Biochemist: The target is a NIPSNAP family protein from an Acidimicrobiia bacterium, possibly just one domain of it: MTAQLRIYDIEEGKLEEFARLVSDHVIPPRLQYGFEIVGTWTIPANNQYCWIVSYEGPLSWEEAVERYYNSPERRNIAFDPDKYITKADLRQLEPI

The starting binder is a nanobody: QVQLVETGGGLVQPGGSLRLSCAASGFTIVEYYTGWARQVPGKGLEWVSYIDPSGNTYYQDSVKGRFTISRDNAKSTVYLQMNSLKPEDTAVYYCATSATKRIFDGRNASWGQGTQVTVSS

Folding the sequences together gives this model.
């Protein structure tokens, strides 16, 4: 209940640029707010970016993401991810 | 899975008010773009309002200043306060949610069942 799979369809020709922007601007605030990055991948055949984010802090997932999305660091991200993402699929993961 | 249930529709006189509710389950509402579209009889579906993960709100020009969208994260619910209602606001109102700004693209969004709003004297 502490991890989420995130799969994004990306604008044609923008996958590599998007991956760099996430690494530079999205991951640091995620780490700052108590999240861990399990991994990042591309799925080139589908022009997709994929990553798994986890949380092991004292808050619920809902409280942690609310704190993150309301933070100055997330609100002031130097790029708009939604200009790159054409579709997103977010799935909570259960450990085996 | 993702479920959205609208309530609060009804019959109201011009100039009146209604508050629509969209109860969400199966996902973390604060991570999603959630909002309202309406289907006017004999016309296409049109977007009305939405709220993004950071809490910013957006409105179609025809409702700006009269409608207010809000979100209660603890109750997993999005509200549409509709004031100064006009006969032109008569429609079936649908709640929709998506993990992207493309909320009202039927392929990228999950939709509720709709609630009827009728503005008539």
């Amino acid at each position: 209940m502490t991890a989420q799979l995130r799969i994004y369809d990306i604008e044609e020709g923008k996958l590599e640029e998007f991956a760099r922007l996430v690494s530079d601007h999205v991951i640091p605030p995620r780490l700052q707010y108590g999240f861990e990055i399990v991994g990042t991948w591309t799925i080139p055949a589908n022009n997709q970016y994929c990553w798994i984010v986890s949380y092991e802090g004292p808050l619920s997932w809902e409280e942690a993401v609310e704190r993150y999305y309301n933070s100055p660091e997330r609100r002031n991200i130097a790029f708009d991810p939604d200009k790159y993402i054409t579709k997103a699929d977010l799935r909570q993961l259960e450990p085996i | 899975q993702v479920q959205l249930v609208e309530t609060g529709g009804g019959l109201v006189q011009p100039g009146g008010s209604l508050r629509l509710s969209c109860a969400a389950s199966g996902f973390t509402i604060v991570e999603y773009y959630t909002g309202w579209a309406r289907q006017v009889p004999g016309k296409g579906l049109e977007w009305v309002s939405y709220i993004d993960p950071s809490g910013n709100t957006y409105y179609q020009d025809s409702v700006k200043g009269r409608f207010t969208i809000s979100r209660d994260n603890a109750k997993s619910t999005v509200y549409l306060q509709m004031n100064s209602l006009k006969p032109e606001d008569t429609a079936v109102y649908y709640c929709a949610t998506s993990a992207t700004k493309r909320i009202f693209d039927g392929r990228n969004a999950s939709w509720g069942q709709g609630t009827q709003v009728t503005v008539s004297s």

How does it sit?

Structural biologist: Every structure and binding effect here is computed, not measured. Numbering runs sequentially along each chain, with no antibody scheme. CDR1 lies against the target's helical W61, E62, V65 and E66, and its E31 reaches the target's strand residues Q4 and R6. CDR2 meets target Y69 and R75, while framework N73 hydrogen-bonds to target E66. CDR3 follows the target strand from T86 to L90. Each trial changes the template, meaning the best binder so far.

Biochemist: How would you rate Y33R, in CDR1?

Structural biologist: Harmful to binding, the prediction says. The tyrosine packs against target D82 and hydrogen-bonds to it. Arginine offers a salt bridge instead, which apparently doesn't make up for the ring's fit.

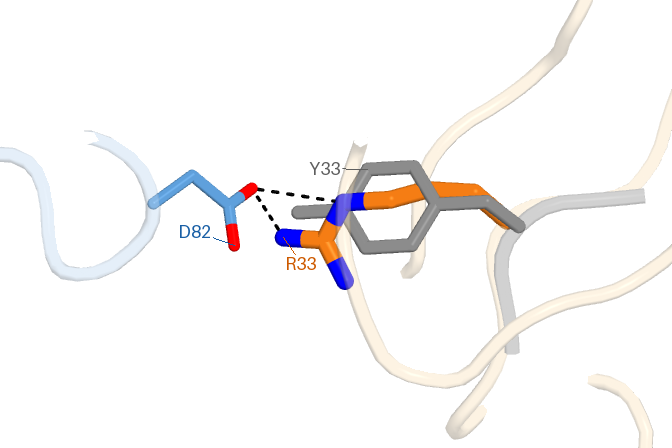
Y33R beside target D82, with the old side chain gray, the new one orange and target residues blue. The close-ups each come from a single predicted structure, whose polar contacts are dashed; a bond that most other predictions lack is treated as absent in the text.

Biochemist: Is binding impaired by T28I, also in CDR1?

Structural biologist: No, it's predicted to be enhanced. Isoleucine keeps threonine's contacts with target W61 and E62 and also reaches Q92. A larger nonpolar side chain plausibly suits the tryptophan. T28I enters the template.

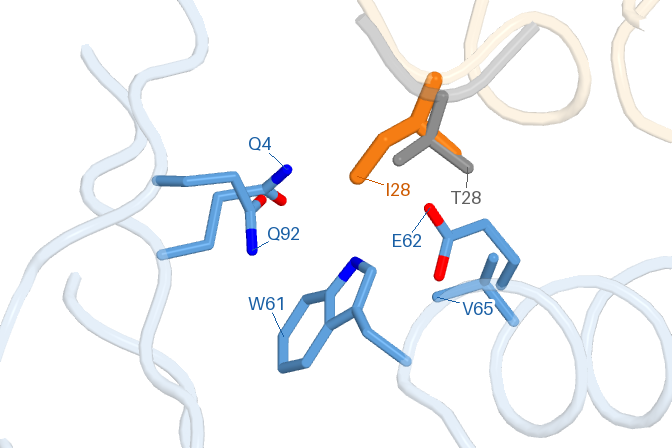
T28I with target W61, E62 and Q92.

Biochemist: Does V30I/S54Y improve recognition of the target?

Structural biologist: No, predicted recognition worsens. In CDR1, I30 touches target V65 and E66 just as valine does. In CDR2, Y54 gives up serine's hydrogen bond to the target's Y69 backbone, but packs on Y69 and R74 and bonds to R74. Binder I28 loses target Q92. The added bulk may shift the fit, though neither change can be singled out.

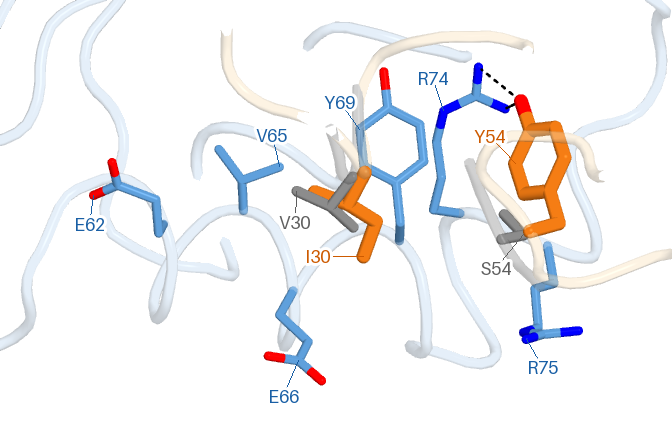
V30I/S54Y near target V65, E66, Y69, R74 and R75.

Biochemist: What's the effect of E31S/Y32W?

Structural biologist: Negative, and strongly so in the prediction, which finds no reliable docking. In the template's CDR1, E31 bonds to target Q4 and forms a salt bridge with R6, while Y32 rests on target L90. Serine lacks glutamate's reach and charge, and tryptophan adds bulk; either could be responsible.

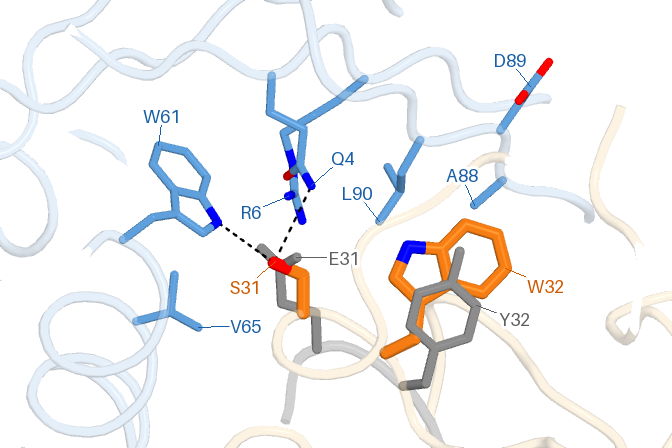
E31S/Y32W near target Q4, R6 and L90.

Biochemist: Rate Y33S/P53W for me.

Structural biologist: Harmful, by prediction. Serine drops tyrosine's hold on target D82, while W53 in CDR2 leans on target Y69 as proline does. CDR3 gains hydrogen bonds to target D82 and A88, but its R102 leaves T86. Losing the tyrosine could explain it, but tryptophan may contribute.

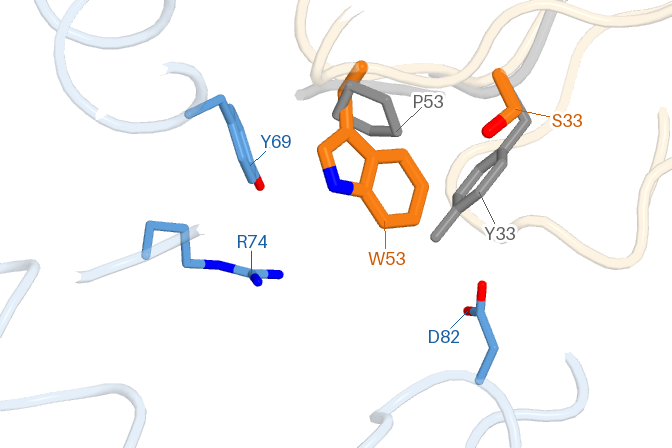
Y33S/P53W with target Y69, R74 and D82.

Biochemist: Does T100V/K101R, in CDR3, impair binding?

Structural biologist: No, predicted binding is preserved. Valine adds target I85 to threonine's contacts with K87 and A88, and arginine adds a salt bridge to target D82. Binder R102 slips off target T86. With no clear gain, the template stays.

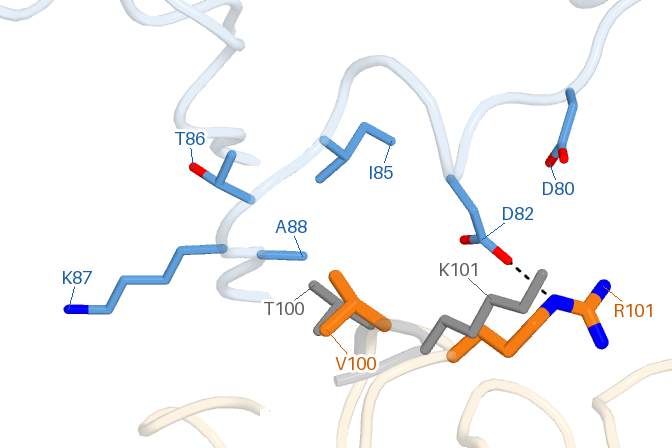
T100V/K101R with target D82, I85, K87 and A88.

Biochemist: Does K101R alone improve recognition?

Structural biologist: No, it's essentially unaffected in the model. Arginine lies against target D82, like lysine, and pairs with D80. That salt bridge seems to be worth little, and the change isn't kept.

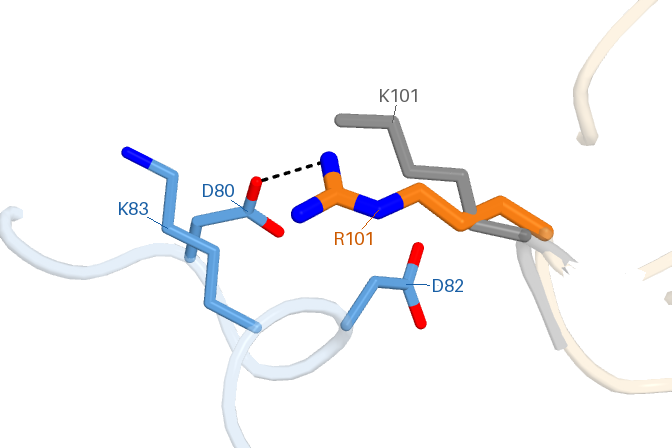
K101R with target D80, D82 and K83.

Biochemist: And A99M/R102N?

Structural biologist: Negative, with a large predicted loss. Both sit in CDR3. Methionine touches the same target A88 and L90 as alanine, while asparagine loses arginine's salt bridge to target E11 and its contact with T86. Binder Y32 and T100 lose their packing too. Methionine may push the loop away, or the missing charge may loosen it.

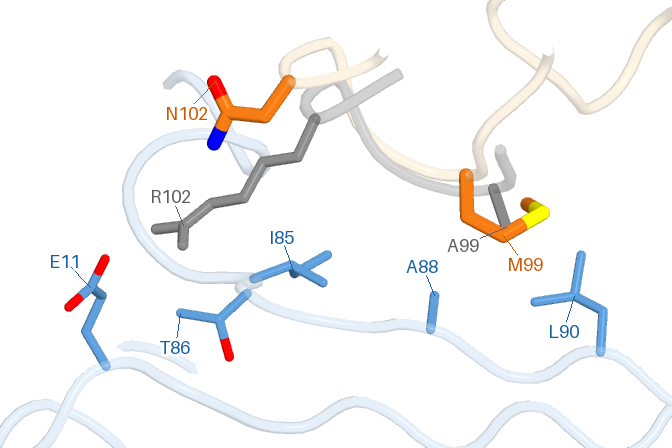
A99M/R102N with target E11, T86, A88 and L90.

Biochemist: How does K101Y rate?

Structural biologist: Neutral, as computed. Tyrosine keeps the contact with target D82 and adds K83, so positive charge looks dispensable here. The template keeps its lysine.

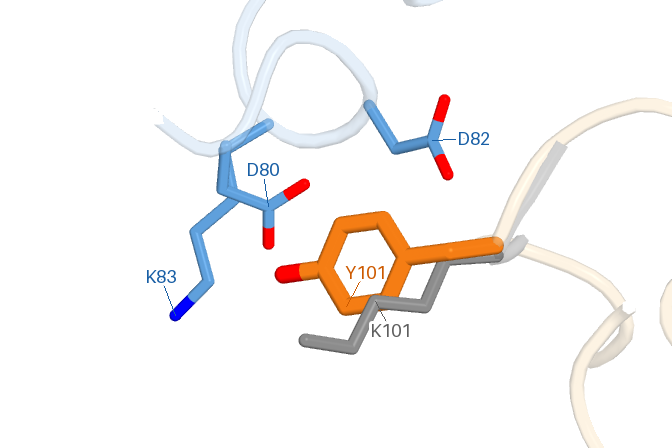
K101Y with target D80, D82 and K83.

Biochemist: Is binding impaired by P53G?

Structural biologist: Yes, severely, according to the prediction. Proline's ring packs against target Y69, whereas glycine makes no lasting contact. It probably also leaves CDR2 more flexible.

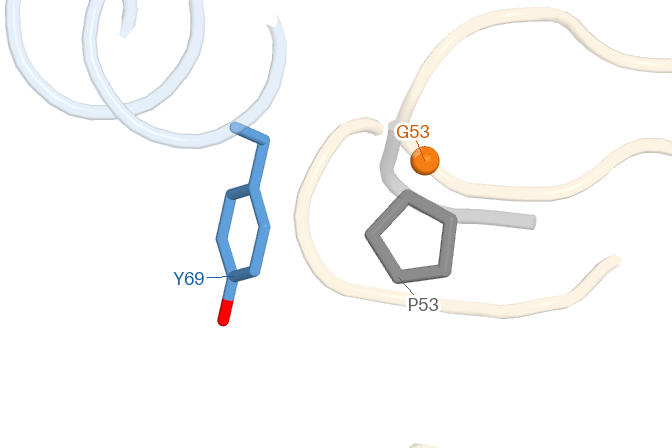
P53G beside target Y69.

Biochemist: Does V30F give better recognition?

Structural biologist: No, predicted recognition is far worse, and no dependable binding position emerges. Valine fits against V65 and E66 on the target helix, where a phenyl ring probably has too little room.

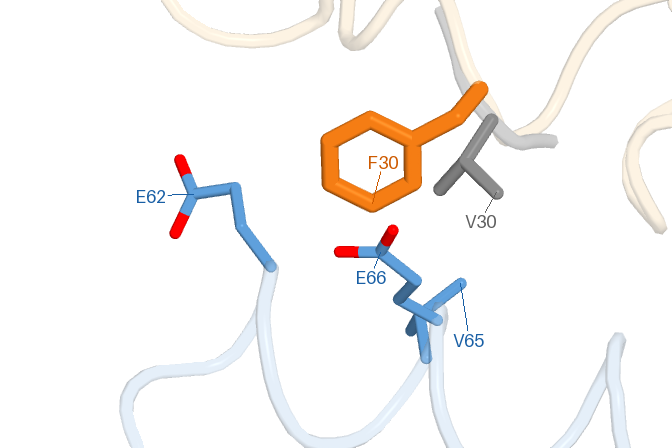
V30F with target E62, V65 and E66.

Biochemist: What does K101P do?

Structural biologist: Positive, in the model. Proline keeps target D82 and adds nonpolar contact with I85, and binder T100 gains a hydrogen bond to the target's A88 backbone. Binder Y32 loses target L90, Y33 its bond to D82, and S54 its packing on R75. Since lysine, arginine and tyrosine fare alike, I infer that proline helps by shaping CDR3. It joins the template.

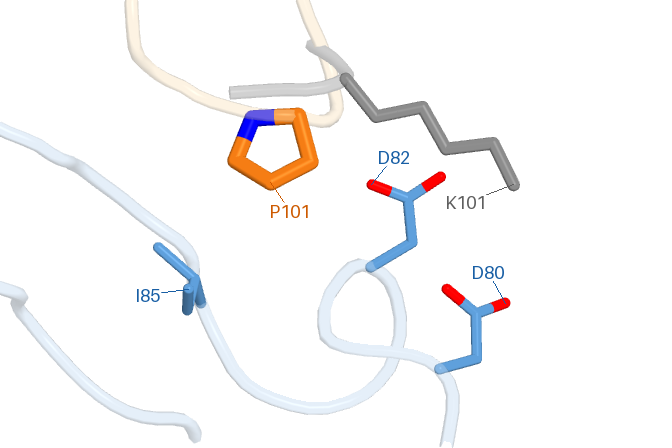
K101P with target D80, D82 and I85.

Biochemist: Your rating for N56Y, in CDR2?

Structural biologist: Beneficial, by prediction. Asparagine only grazes target R75. Tyrosine packs against it and hydrogen-bonds to its backbone, and aromatic rings often make good partners for arginine. N56Y is carried forward.

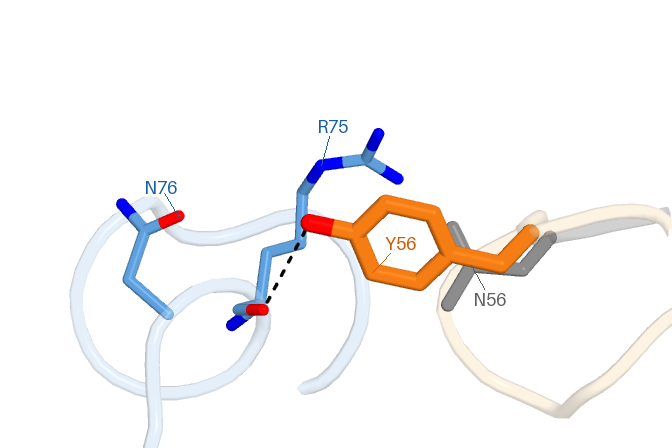
N56Y with target R75 and N76.

Biochemist: Does E31Y impair binding?

Structural biologist: Yes, greatly; the prediction no longer places the binder with confidence. Glutamate bonds to target Q4 and W61, pairs with R6 and touches V65 and L90. A bulky, uncharged ring is unlikely to reproduce that network.

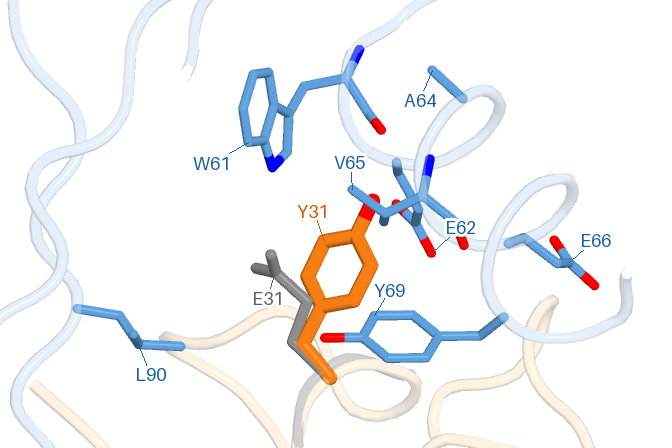
E31Y laid onto the earlier design's pose, near target W61, V65 and L90.

Biochemist: Does I28K improve recognition?

Structural biologist: No, computed recognition falls sharply. Lysine still touches target E62, but forms no salt bridge with it and loses isoleucine's contact with W61. This spot appears to prefer nonpolar packing to an opposite charge.

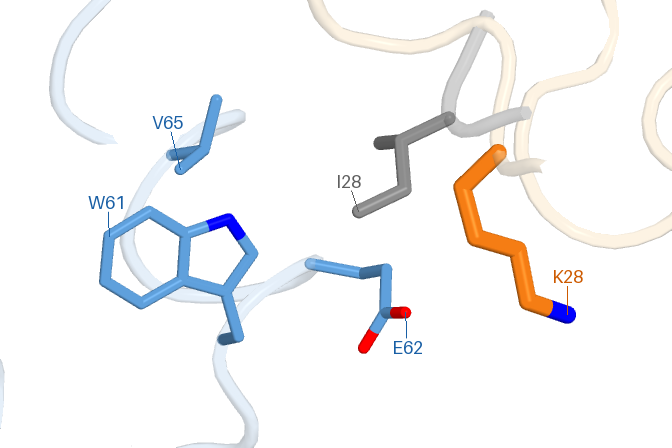
I28K with target W61, E62 and V65.

Biochemist: A verdict on D52N/S54P, both in CDR2?

Structural biologist: Positive, the model says. Aspartate has no stable partner, whereas asparagine hydrogen-bonds to target D82, perhaps also relieving repulsion between the two acids. Proline trades serine's bond to the target's Y69 backbone for packing on Y69, and keeps the backbone bond to R75. Binder V30 also reaches target Y69, though R102 and N108 lose bonds to the target backbone. The credit can't be divided, and both changes enter the template.

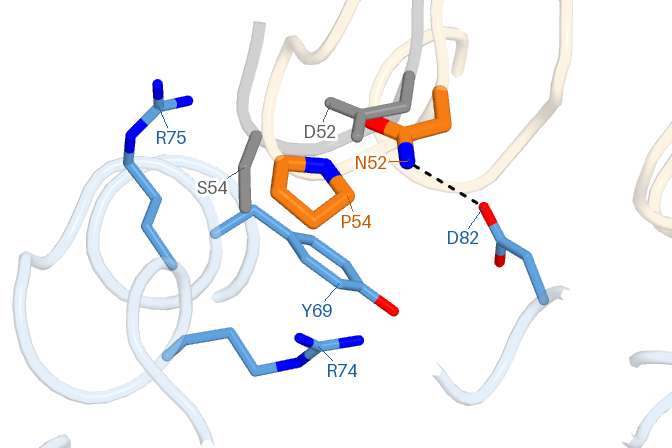
D52N/S54P with target Y69, R75 and D82.

Biochemist: How would you rate Y56W/P101T?

Structural biologist: Very harmful, by prediction. Tryptophan hardly meets target R75, losing tyrosine's packing and hydrogen bond. Threonine keeps target D82 but loses I85, and binder T100 now only packs on target A88 instead of bonding to it. Both loops give something up, so I can't apportion the loss.

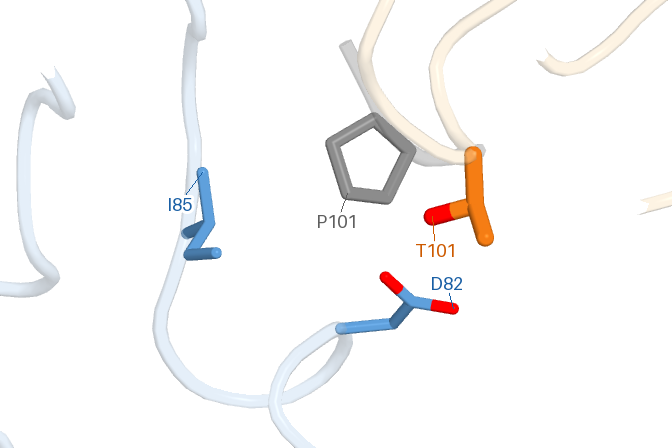
P101T with target D82 and I85.

Biochemist: Is binding impaired by T100V on its own?

Structural biologist: Yes, heavily, in the prediction. Valine packs more widely, along target I85 to A88, but has no hydroxyl to bond to the A88 backbone. Binder N52 also loses target D82. The same change is tolerated alongside K101R in the earlier template, which lacks threonine's bond, so the hydroxyl seems to matter once P101 is in place.

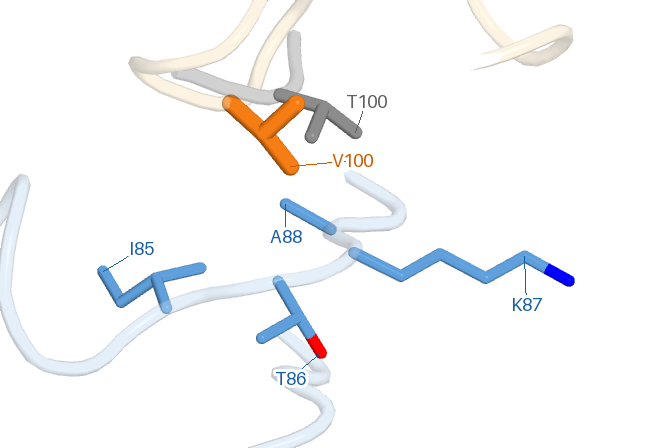
T100V with target I85, T86, K87 and A88.

Biochemist: Does P54S/P101R improve recognition?

Structural biologist: No, predicted recognition is much worse. Serine regains its bond to the target's Y69 backbone and arginine pairs with target D80, but the prolines' packing on Y69 and I85 goes. Binder N52 and Y56 lose their hydrogen bonds and V30 loses target Y69, despite some new packing by binder Y32, T100 and R102. The prolines may hold their neighbors in position, though this trial doesn't separate them.

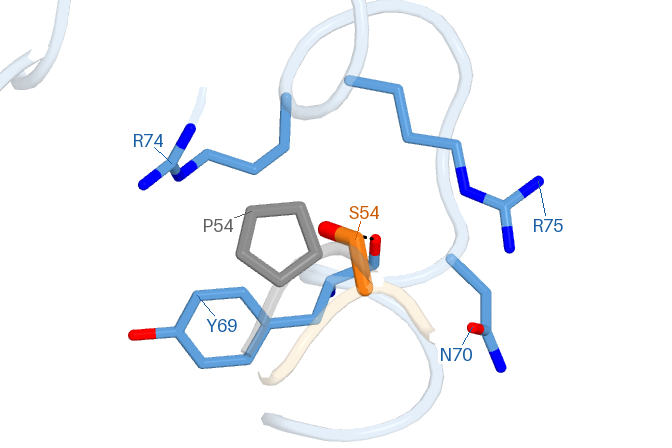
P54S with target Y69, R74 and R75.

Biochemist: Which design comes out best overall?

Structural biologist: The one carrying T28I/D52N/S54P/N56Y/K101P. It is predicted to bind far better than the start, with a confidently modelled interface: QVQLVETGGGLVQPGGSLRLSCAASGFIIVEYYTGWARQVPGKGLEWVSYINPPGYTYYQDSVKGRFTISRDNAKSTVYLQMNSLKPEDTAVYYCATSATPRIFDGRNASWGQGTQVTVSS

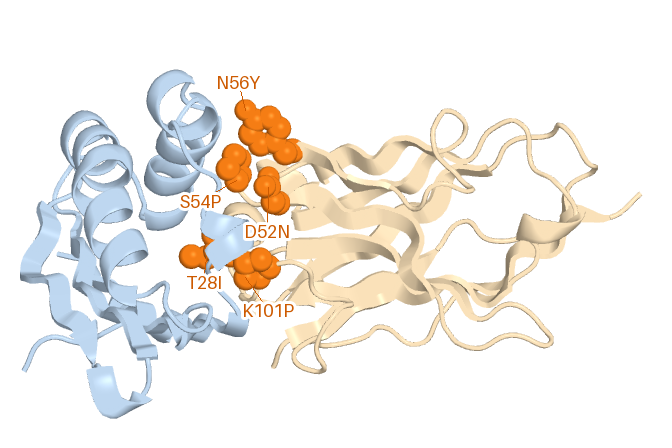
The final complex, target pale blue and binder pale orange, with side chains that differ from the start as orange spheres.

Biochemist: So what does this target want from a binder?

Structural biologist: In CDR1, the predictions favor nonpolar isoleucine at 28 by the target's W61 and E62, compact valine at 30 against V65, and glutamate at 31 to engage Q4, R6 and W61. Target D82 suits hydrogen-bond donors, tyrosine at 33 and asparagine at 52. In CDR2, they favor prolines at 53 and 54 against target Y69 and tyrosine at 56 against R75, with the evidence for 52 and 54 coming only from paired changes. In CDR3, they favor proline at 101 by target I85, together with threonine at 100 bonding to the A88 backbone. Binder A99 and R102, which meet target L90 and E11, are best retained, though they are only changed together.

They disfavor aromatic rings at 30 or 31, glycine at 53, and losing the hydroxyl at 100 beside P101. Nor does positive charge aimed at the target's acids pay: it is predicted to hurt at 28 and 33 and to add nothing at 101.